# Fitting a minibinder to a Jeotgalibacillus GIY-YIG nuclease family protein

The surface this minibinder covered was largely helical, with tyrosines and a methionine set among lysines and arginines, and with strands and loops alongside. It belonged to a GIY-YIG nuclease family protein from Jeotgalibacillus.

Target sequence: MERETDHYFYVLYCRDGSYYGGYTIDLDRRLEQHNAGTASKYTRTRRPVEMIHHEVFSTKREAMQAEYAFKKQTRRQKDRYLEERRECHASNSAKLSST

Starting binder, 75 residues: SRREYRRMRRQLRRLLREARRAGVSPAELRDAEDRVEDFVDFVEDYPGEVELIEDFSRSLVSALERLLRRAKRRQ

Modelled complex:
């Protein structure tokens, strides 16, 4: 029987106010890697980063497509995307920086 | 191919220089620069995703050309 794992698309809020969308199978480990400066060149110079959003998928392809779709968006579109996800969850609002 | 990726990066960097010279707003230019940097990061993470890489590049070119057209109309 093949081992199945969850696949995550996630969003980081960087020190300079920018967003970074990424993929991982382990959210906690990936966040540690970003803040240690060993994950990506984009976030290394923009530390510390905070994980502000994630979505779970059953396949790598689906999670990667979500990452890709997010990366293509302008800042305004990314702000709207994240705001819509907060409203969908009916949870306490977490305001995103408008920088 | 690697040659195609280098060409895409050169084209994107050229368009960024043109946008800066055309007076695209600082906020829009910073966003575009961030997205191009993110594209380079994406290619490093997923070098075999040729179709997605090509689509991403085209999307960025289109976005930059739109910014340039808007900036030139102001002049």
């Amino acid at each position: 029987m093949e081992r199945e794992t969850d696949h995550y698309f996630y969003v980081l809020y960087c020190r300079d106010g920018s967003y970074y969308g990424g993929y991982t199978i382990d959210l906690d480990r990936r966040l540690e890697q970003h803040n240690a400066g060993t994950a990506s060149k984009y976030t290394r110079t923009r530390r510390p980063v905070e994980m502000i959003h994630h979505e779970v998928f059953s396949t790598k392809r689906e999670a990667m497509q979500a990452e890709y779709a997010f990366k293509k968006q302008t800042r305004r579109q990314k702000d709207r995307y994240l705001e819509e996800r907060r409203e969908c969850h009916a949870s306490n609002s977490a305001k995103l920086s408008s920088t | 191919s690697r040659r195609e990726y280098r060409r895409m990066r050169r084209q994107l960097r050229r368009l960024l220089r043109e946008a800066r010279r055309a007076g695209v707003s600082p906020a829009e230019l910073r966003d575009a620069e961030d997205r191009v940097e993110d594209f380079v990061d994406f290619v490093e993470d997923y070098p075999g995703e040729v179709e997605l890489i090509e689509d991403f590049s085209r999307s960025l070119v289109s976005a930059l050309e739109r910014l340039l057209r808007r900036a030139k109309r102001r002049q």

All structures and binding effects here were computed rather than measured, and may be mistaken. Every mutation was made in the binder, each time on the best design so far.

## 1. p.Arg30Gln and p.Phe42Leu

In the binder's second helix, Arg30 grazed target Asp16, while Phe42 lay against target Tyr68 and Lys71. Relative to the starting design, these mutations were predicted to make a much poorer binder. Gln30 only brushed target Arg46, and Leu42 kept Lys71 but lost Tyr68. Leucine may have covered this patch less well than an aromatic ring, though contacts shifted elsewhere too.

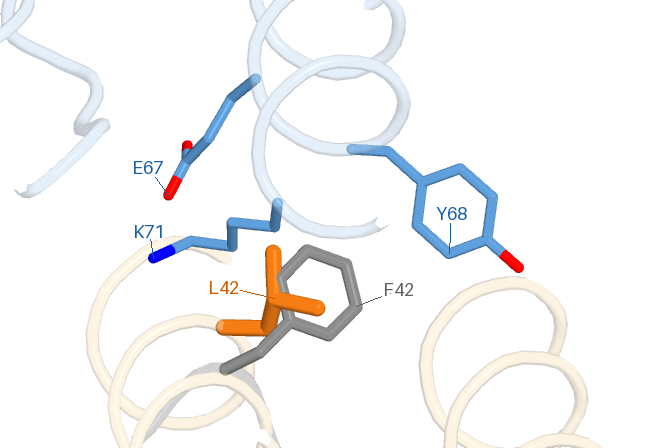
p.Phe42Leu near target Glu67, Tyr68 and Lys71, with the old side chain gray, the new one orange and target residues blue. In every panel, a dashed line is a polar contact in that particular model; a bond that most other predictions lack is treated as absent in the text.

## 2. p.Asp45His and p.Arg66Ser

Binder Asp45, in the second helix, sat near the like charge of target Glu67; Arg66, in the third, had no lasting contact. Predicted affinity rose, and both mutations were carried forward. His45 hydrogen-bonded to target Arg30 and the Ala39 backbone and rested on Ser40, while Ser66 stayed clear. Relieving repulsion may have helped in this background, but neither mutation was tested alone.

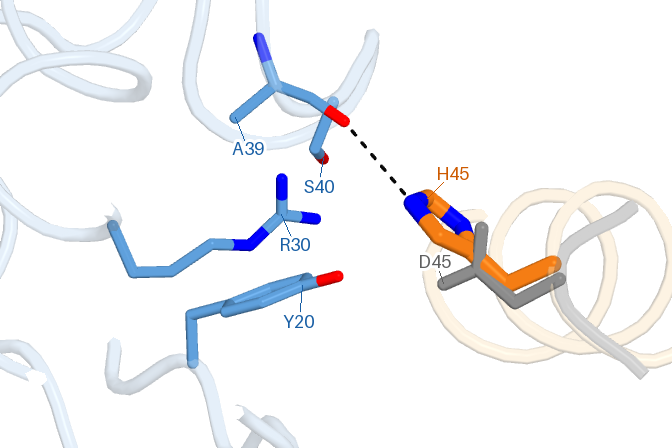
p.Asp45His with target Tyr20, Arg30, Ala39 and Ser40.

## 3. p.Tyr46Met and p.Leu52Trp

Binder Tyr46, in a loop, leaned on target Met64 and hydrogen-bonded to Glu67. Leu52, in the third helix, met target Tyr68. In the model, this pair hurt binding badly, and no reliable complex emerged. Methionine lacks tyrosine's hydroxyl, and tryptophan may have been too bulky.

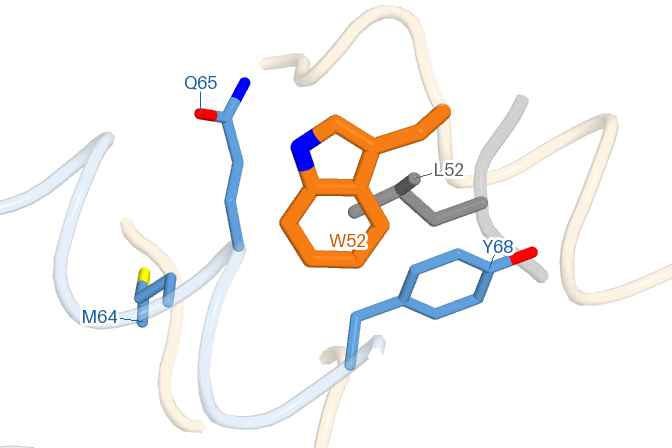
p.Leu52Trp with target Met64, Gln65 and Tyr68.

## 4. p.Asp38Ala and p.Arg58Ala

Binder Asp38, in the second helix, touched target Tyr42 and formed a salt bridge with Lys71. Arg58, in the third, had no steady partner. This variant was a keeper, predicted to bind better, and became the best design so far.

Ala38 still touched target Lys71, and Ala58 made no lasting contact. Binder Asp41 now reached Lys71 and Phe42 reached target Met64, although His45 lost Ala39 and Ser40. A small, helix-friendly alanine may have let its neighbors settle closer.

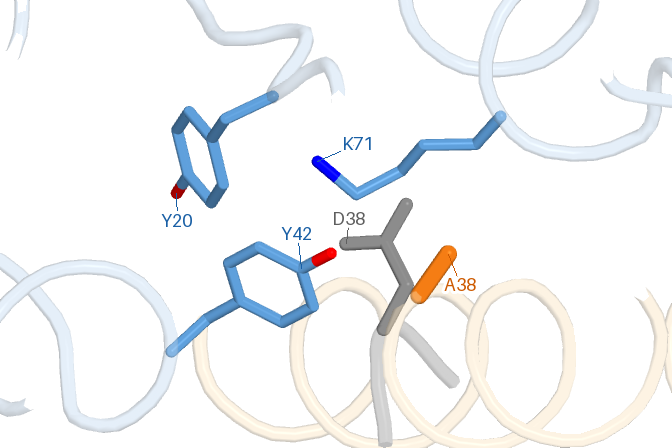
p.Asp38Ala with target Tyr20, Tyr42 and Lys71.

## 5. p.Glu37Tyr and p.Phe56Ser

Binder Glu37, in the second helix, rested on target Tyr42 and paired with Arg46. Phe56, in the third, lay against target Tyr68, Lys71 and Lys72. Compared with the best design so far, the variant was expected to bind far worse, and its placement was uncertain. Losing either the charge pair or the large nonpolar ring could have been responsible.

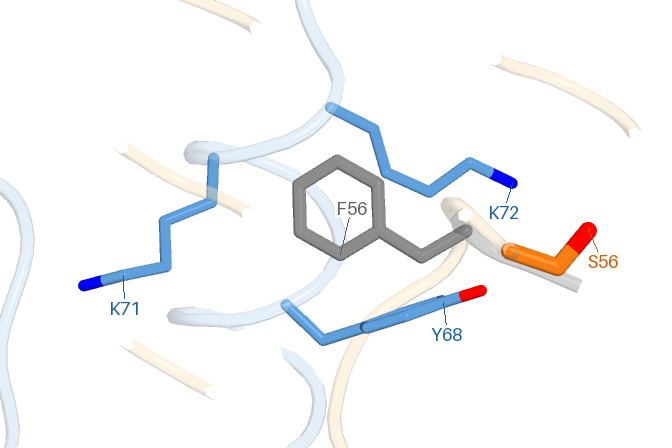
p.Phe56Ser laid onto the earlier pose, with target Tyr68, Lys71 and Lys72.

## 6. p.Arg35Ile and p.Glu49Arg

Binder Arg35, in the second helix, hydrogen-bonded to the backbone of target Lys72 and touched Thr74. Loop residue Glu49 paired with target Arg61 and touched Met64. Computed affinity sank far below the best design so far, with no dependable pose. Isoleucine's side chain cannot hydrogen-bond, and Arg49 would presumably have faced a like charge.

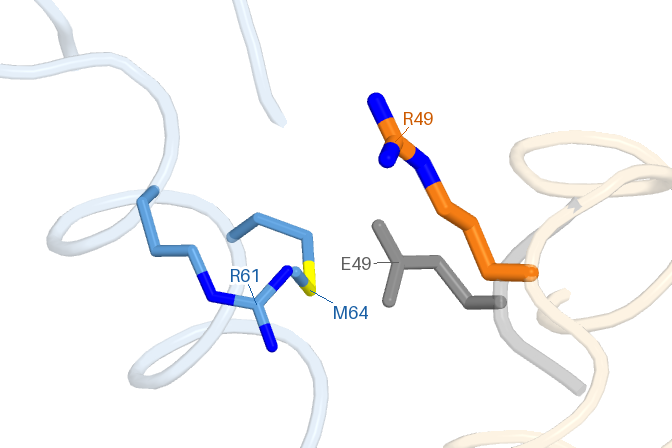
p.Glu49Arg laid onto the earlier pose, with target Arg61 and Met64.

## 7. p.Asp31Glu and p.Glu49Ser

Binder Asp31, in the second helix, touched target Thr74 and hydrogen-bonded to the Arg75 backbone; Glu49 paired with target Arg61. These mutations appeared very damaging to predicted binding, and the model could not place the binder confidently. Glu31 preserved a charge that Ser49 gave up, making position 49 the likelier cause.

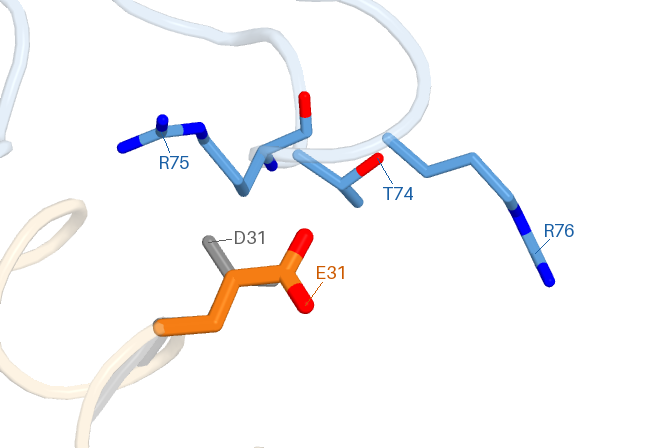
p.Asp31Glu laid onto the earlier pose, with target Thr74, Arg75 and Arg76.

## 8. p.Asp34Val and p.Phe42His

Binder Asp34, in the second helix, skimmed target Ser18, Tyr42 and Arg46, while Phe42 spanned target Met64, Tyr68 and Lys71. The variant was dropped, with much weaker predicted binding and no trustworthy pose. Histidine may have been too polar for that patch, and valine tends to destabilize helices.

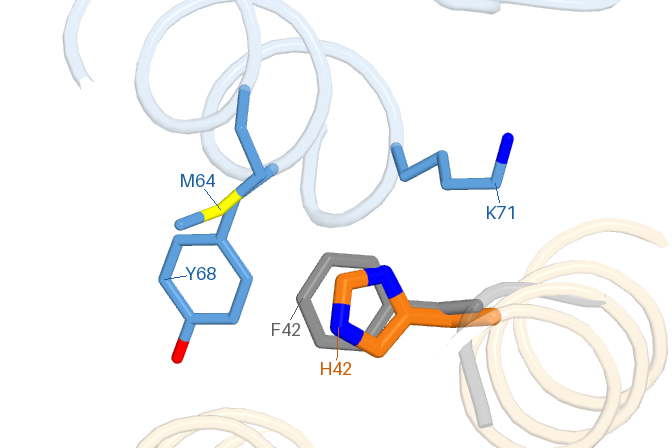
p.Phe42His laid onto the earlier pose, with target Met64, Tyr68 and Lys71.

## 9. p.Asp55Pro and p.Arg74Ala

In the binder's third helix, Asp55 hydrogen-bonded to target Tyr68 and paired with Lys72; Arg74 had no regular contact. The mutations gave a roughly equivalent binder in the prediction and were not retained. Pro55 merely grazed both partners, and binder His45 and Phe56 lost hydrogen bonds. Asp55's polar contacts therefore seemed dispensable, though the contacts did not explain why proline was tolerated.

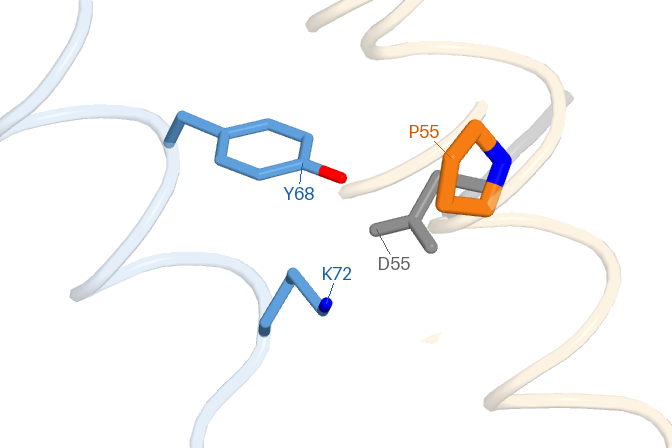
p.Asp55Pro with target Tyr68 and Lys72.

## 10. p.Glu37Arg and p.Asp41Ser

Binder Glu37 paired with target Arg46. A helical turn along, Asp41 hydrogen-bonded to target Tyr20 and Ser40 and formed a salt bridge with Lys71. Modelled affinity fell steeply. The binder shifted, leaving Arg37 without a steady partner and Ser41 just brushing Lys71. Removing two acids from a positively charged surface probably undermined the original fit.

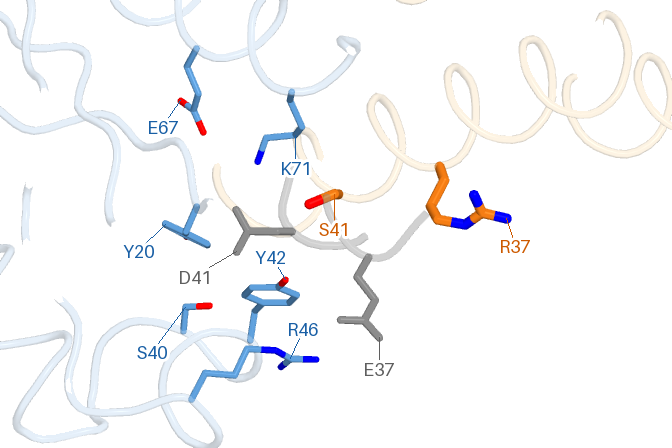
p.Asp41Ser and p.Glu37Arg with target Tyr20, Ser40, Tyr42, Arg46, Glu67 and Lys71.

## 11. p.Arg30Gln and p.Glu37Leu

Binder Arg30 now held target Asp16 through a salt bridge and a hydrogen bond to its backbone, and Glu37 still met target Tyr42 and Arg46. Predicted binding suffered greatly. Neither Gln30 nor Leu37 kept a stable contact, plausibly because neutral side chains could not sustain the charge pairs.

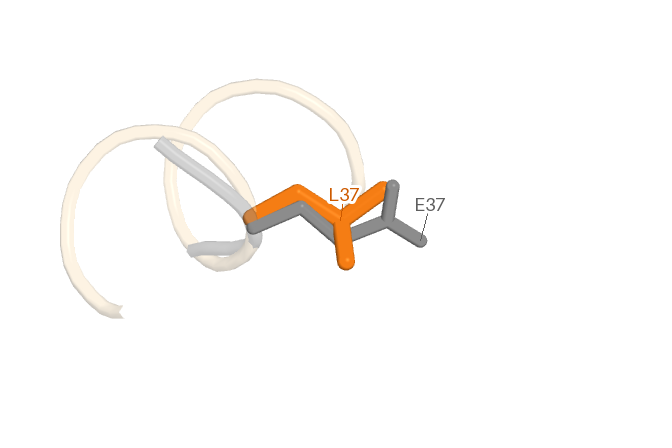
p.Glu37Leu, with the old binder laid onto the new pose and no target residue near enough to draw.

## 12. p.Ser66Arg and p.Arg74Ser

Binder Ser66 and Arg74, both in the third helix, had no persistent target contacts. The prediction showed no real gain or loss, so the best design so far stood. The replacements also stayed off the target, suggesting that Ser66 had contributed little to the earlier gain.

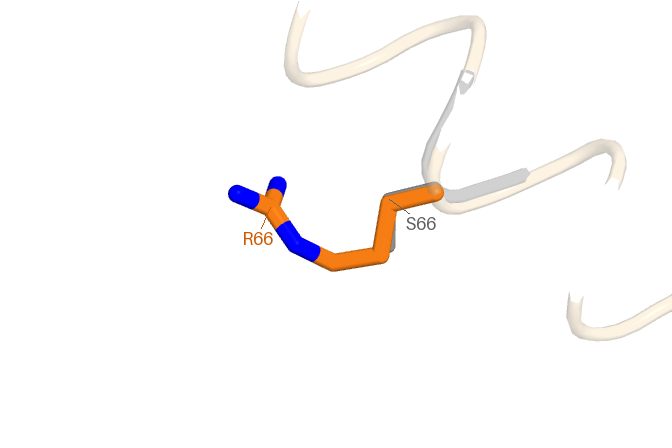
p.Ser66Arg, with no target residue near enough to draw.

## 13. p.Phe42Ile and p.Glu49Ala

Binder Phe42 covered target Met64, Tyr68 and Lys71, and Glu49 paired with target Arg61. Changing both was predicted to make a far poorer binder, with no convincing pose. Isoleucine's greasiness may not have replaced a flat ring, and alanine could not form the salt bridge.

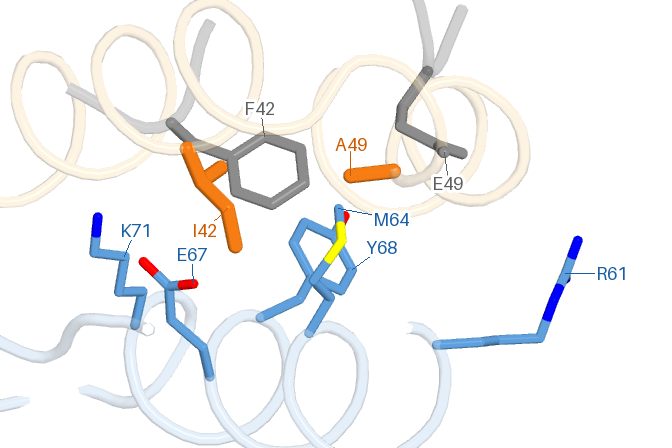
p.Phe42Ile and p.Glu49Ala with target Arg61, Met64, Glu67, Tyr68 and Lys71.

## 14. p.Leu52Glu and p.Phe56Leu

Binder Leu52 nestled against target Met64 and Tyr68, and Phe56 against Tyr68, Lys71 and Lys72. Expected affinity dropped sharply, and the binding position was unresolved. Putting a charge on a nonpolar patch while shrinking its neighbor probably spoiled the packing around Tyr68.

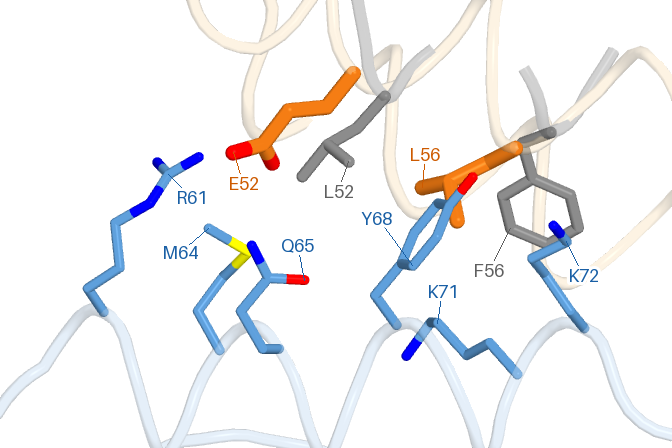
p.Phe56Leu and p.Leu52Glu laid onto the earlier pose, with target Arg61, Met64, Gln65, Tyr68, Lys71 and Lys72.

## 15. p.His45Trp and p.Phe56Asp

Binder His45 hydrogen-bonded to target Arg30, and Phe56 sat against target Tyr68, Lys71 and Lys72. The pair looked severely harmful to modelled binding, leaving no reliable arrangement. Despite the nearby lysines, aspartate may have been a poor substitute for nonpolar bulk, though Trp45 could also have clashed.

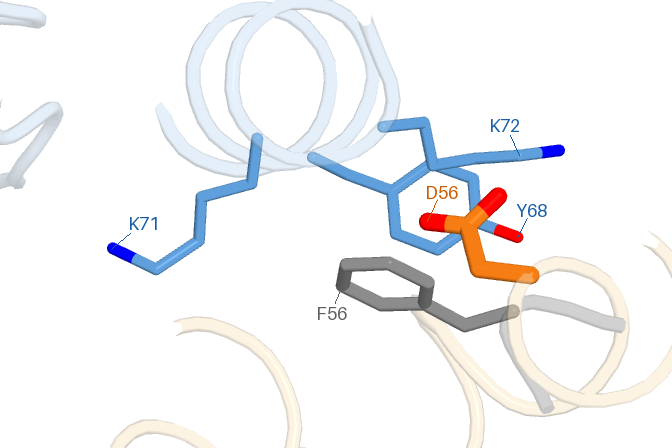
p.Phe56Asp laid onto the earlier pose, with target Tyr68, Lys71 and Lys72.

## 16. p.His45Asp and p.Ala58Arg

These mutations restored two starting residues, replacing binder His45, which bonded to target Arg30, and Ala58, which had no steady partner. Predicted binding was about level, and the variant was not adopted. Asp45 again sat near target Glu67, and Arg58 stayed clear. His45 thus seemed unnecessary in this background, and Ala38 became the likeliest source of the fourth variant's gain, although it was never isolated.

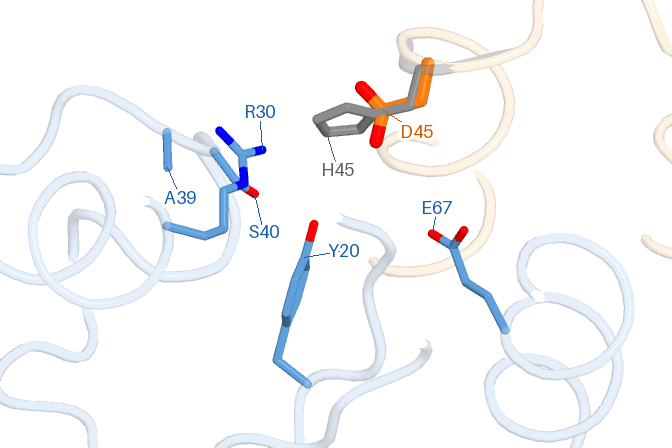
p.His45Asp with target Tyr20, Arg30, Ala39, Ser40 and Glu67.

## 17. p.Asp31Glu and p.Glu49Asp

Binder Asp31 met target Thr74 and the Arg75 backbone, while Glu49 reached target Arg61 and Met64. Relative to the best design so far, these mutations were predicted to weaken binding. Glu31 kept its partners, but Asp49 lost the salt bridge and only grazed Met64. Position 49 apparently needed glutamate's reach as well as its charge.

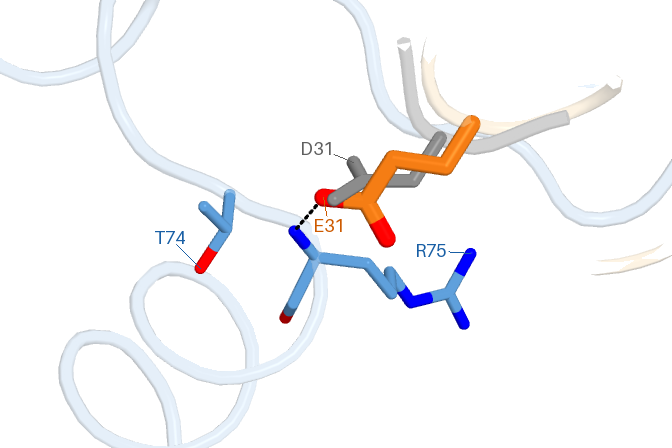
p.Asp31Glu with target Thr74 and Arg75.

## What the predictions favored

The best design overall was the fourth variant, carrying p.Asp38Ala, p.Asp45His, p.Arg58Ala and p.Arg66Ser. It was predicted to bind far better than the start, with a confidently modelled interface.

Final binder: SRREYRRMRRQLRRLLREARRAGVSPAELRDAEDRVEAFVDFVEHYPGEVELIEDFSASLVSALESLLRRAKRRQ

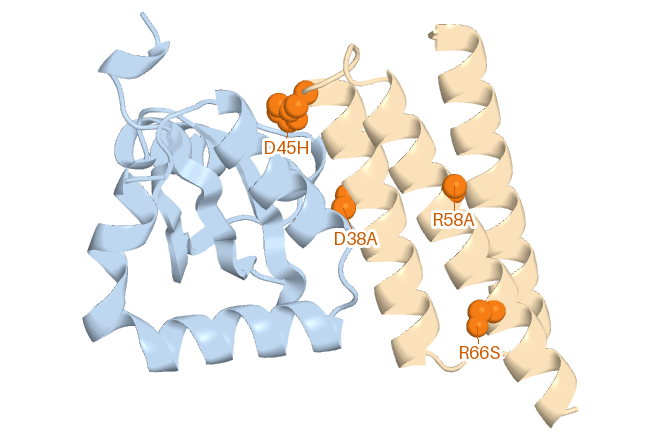
The final complex, with the target pale blue, the binder pale orange and side chains that differ from the start as orange spheres.

The predictions favored a nonpolar center over target Met64, Tyr68 and Lys71, supplied by binder Phe42, Leu52 and Phe56, with Tyr46 alongside bonding to target Glu67. Around it they favored matched charges: binder Glu37 for target Arg46, Asp41 for Lys71, Glu49 for Arg61 and Arg30 for Asp16. Binder Asp31 and Arg35 added hydrogen bonds to the target backbone. A small alanine suited binder position 38, while 45, 55, 58, 66 and 74 seemed more forgiving.

Because mutations came in pairs, these individual roles remained inferences. The predictions argued against shrinking the binder's two central phenylalanines or making them polar, putting bulk or charge at 52, removing the acids at 37, 41 and 49, or shortening Glu49.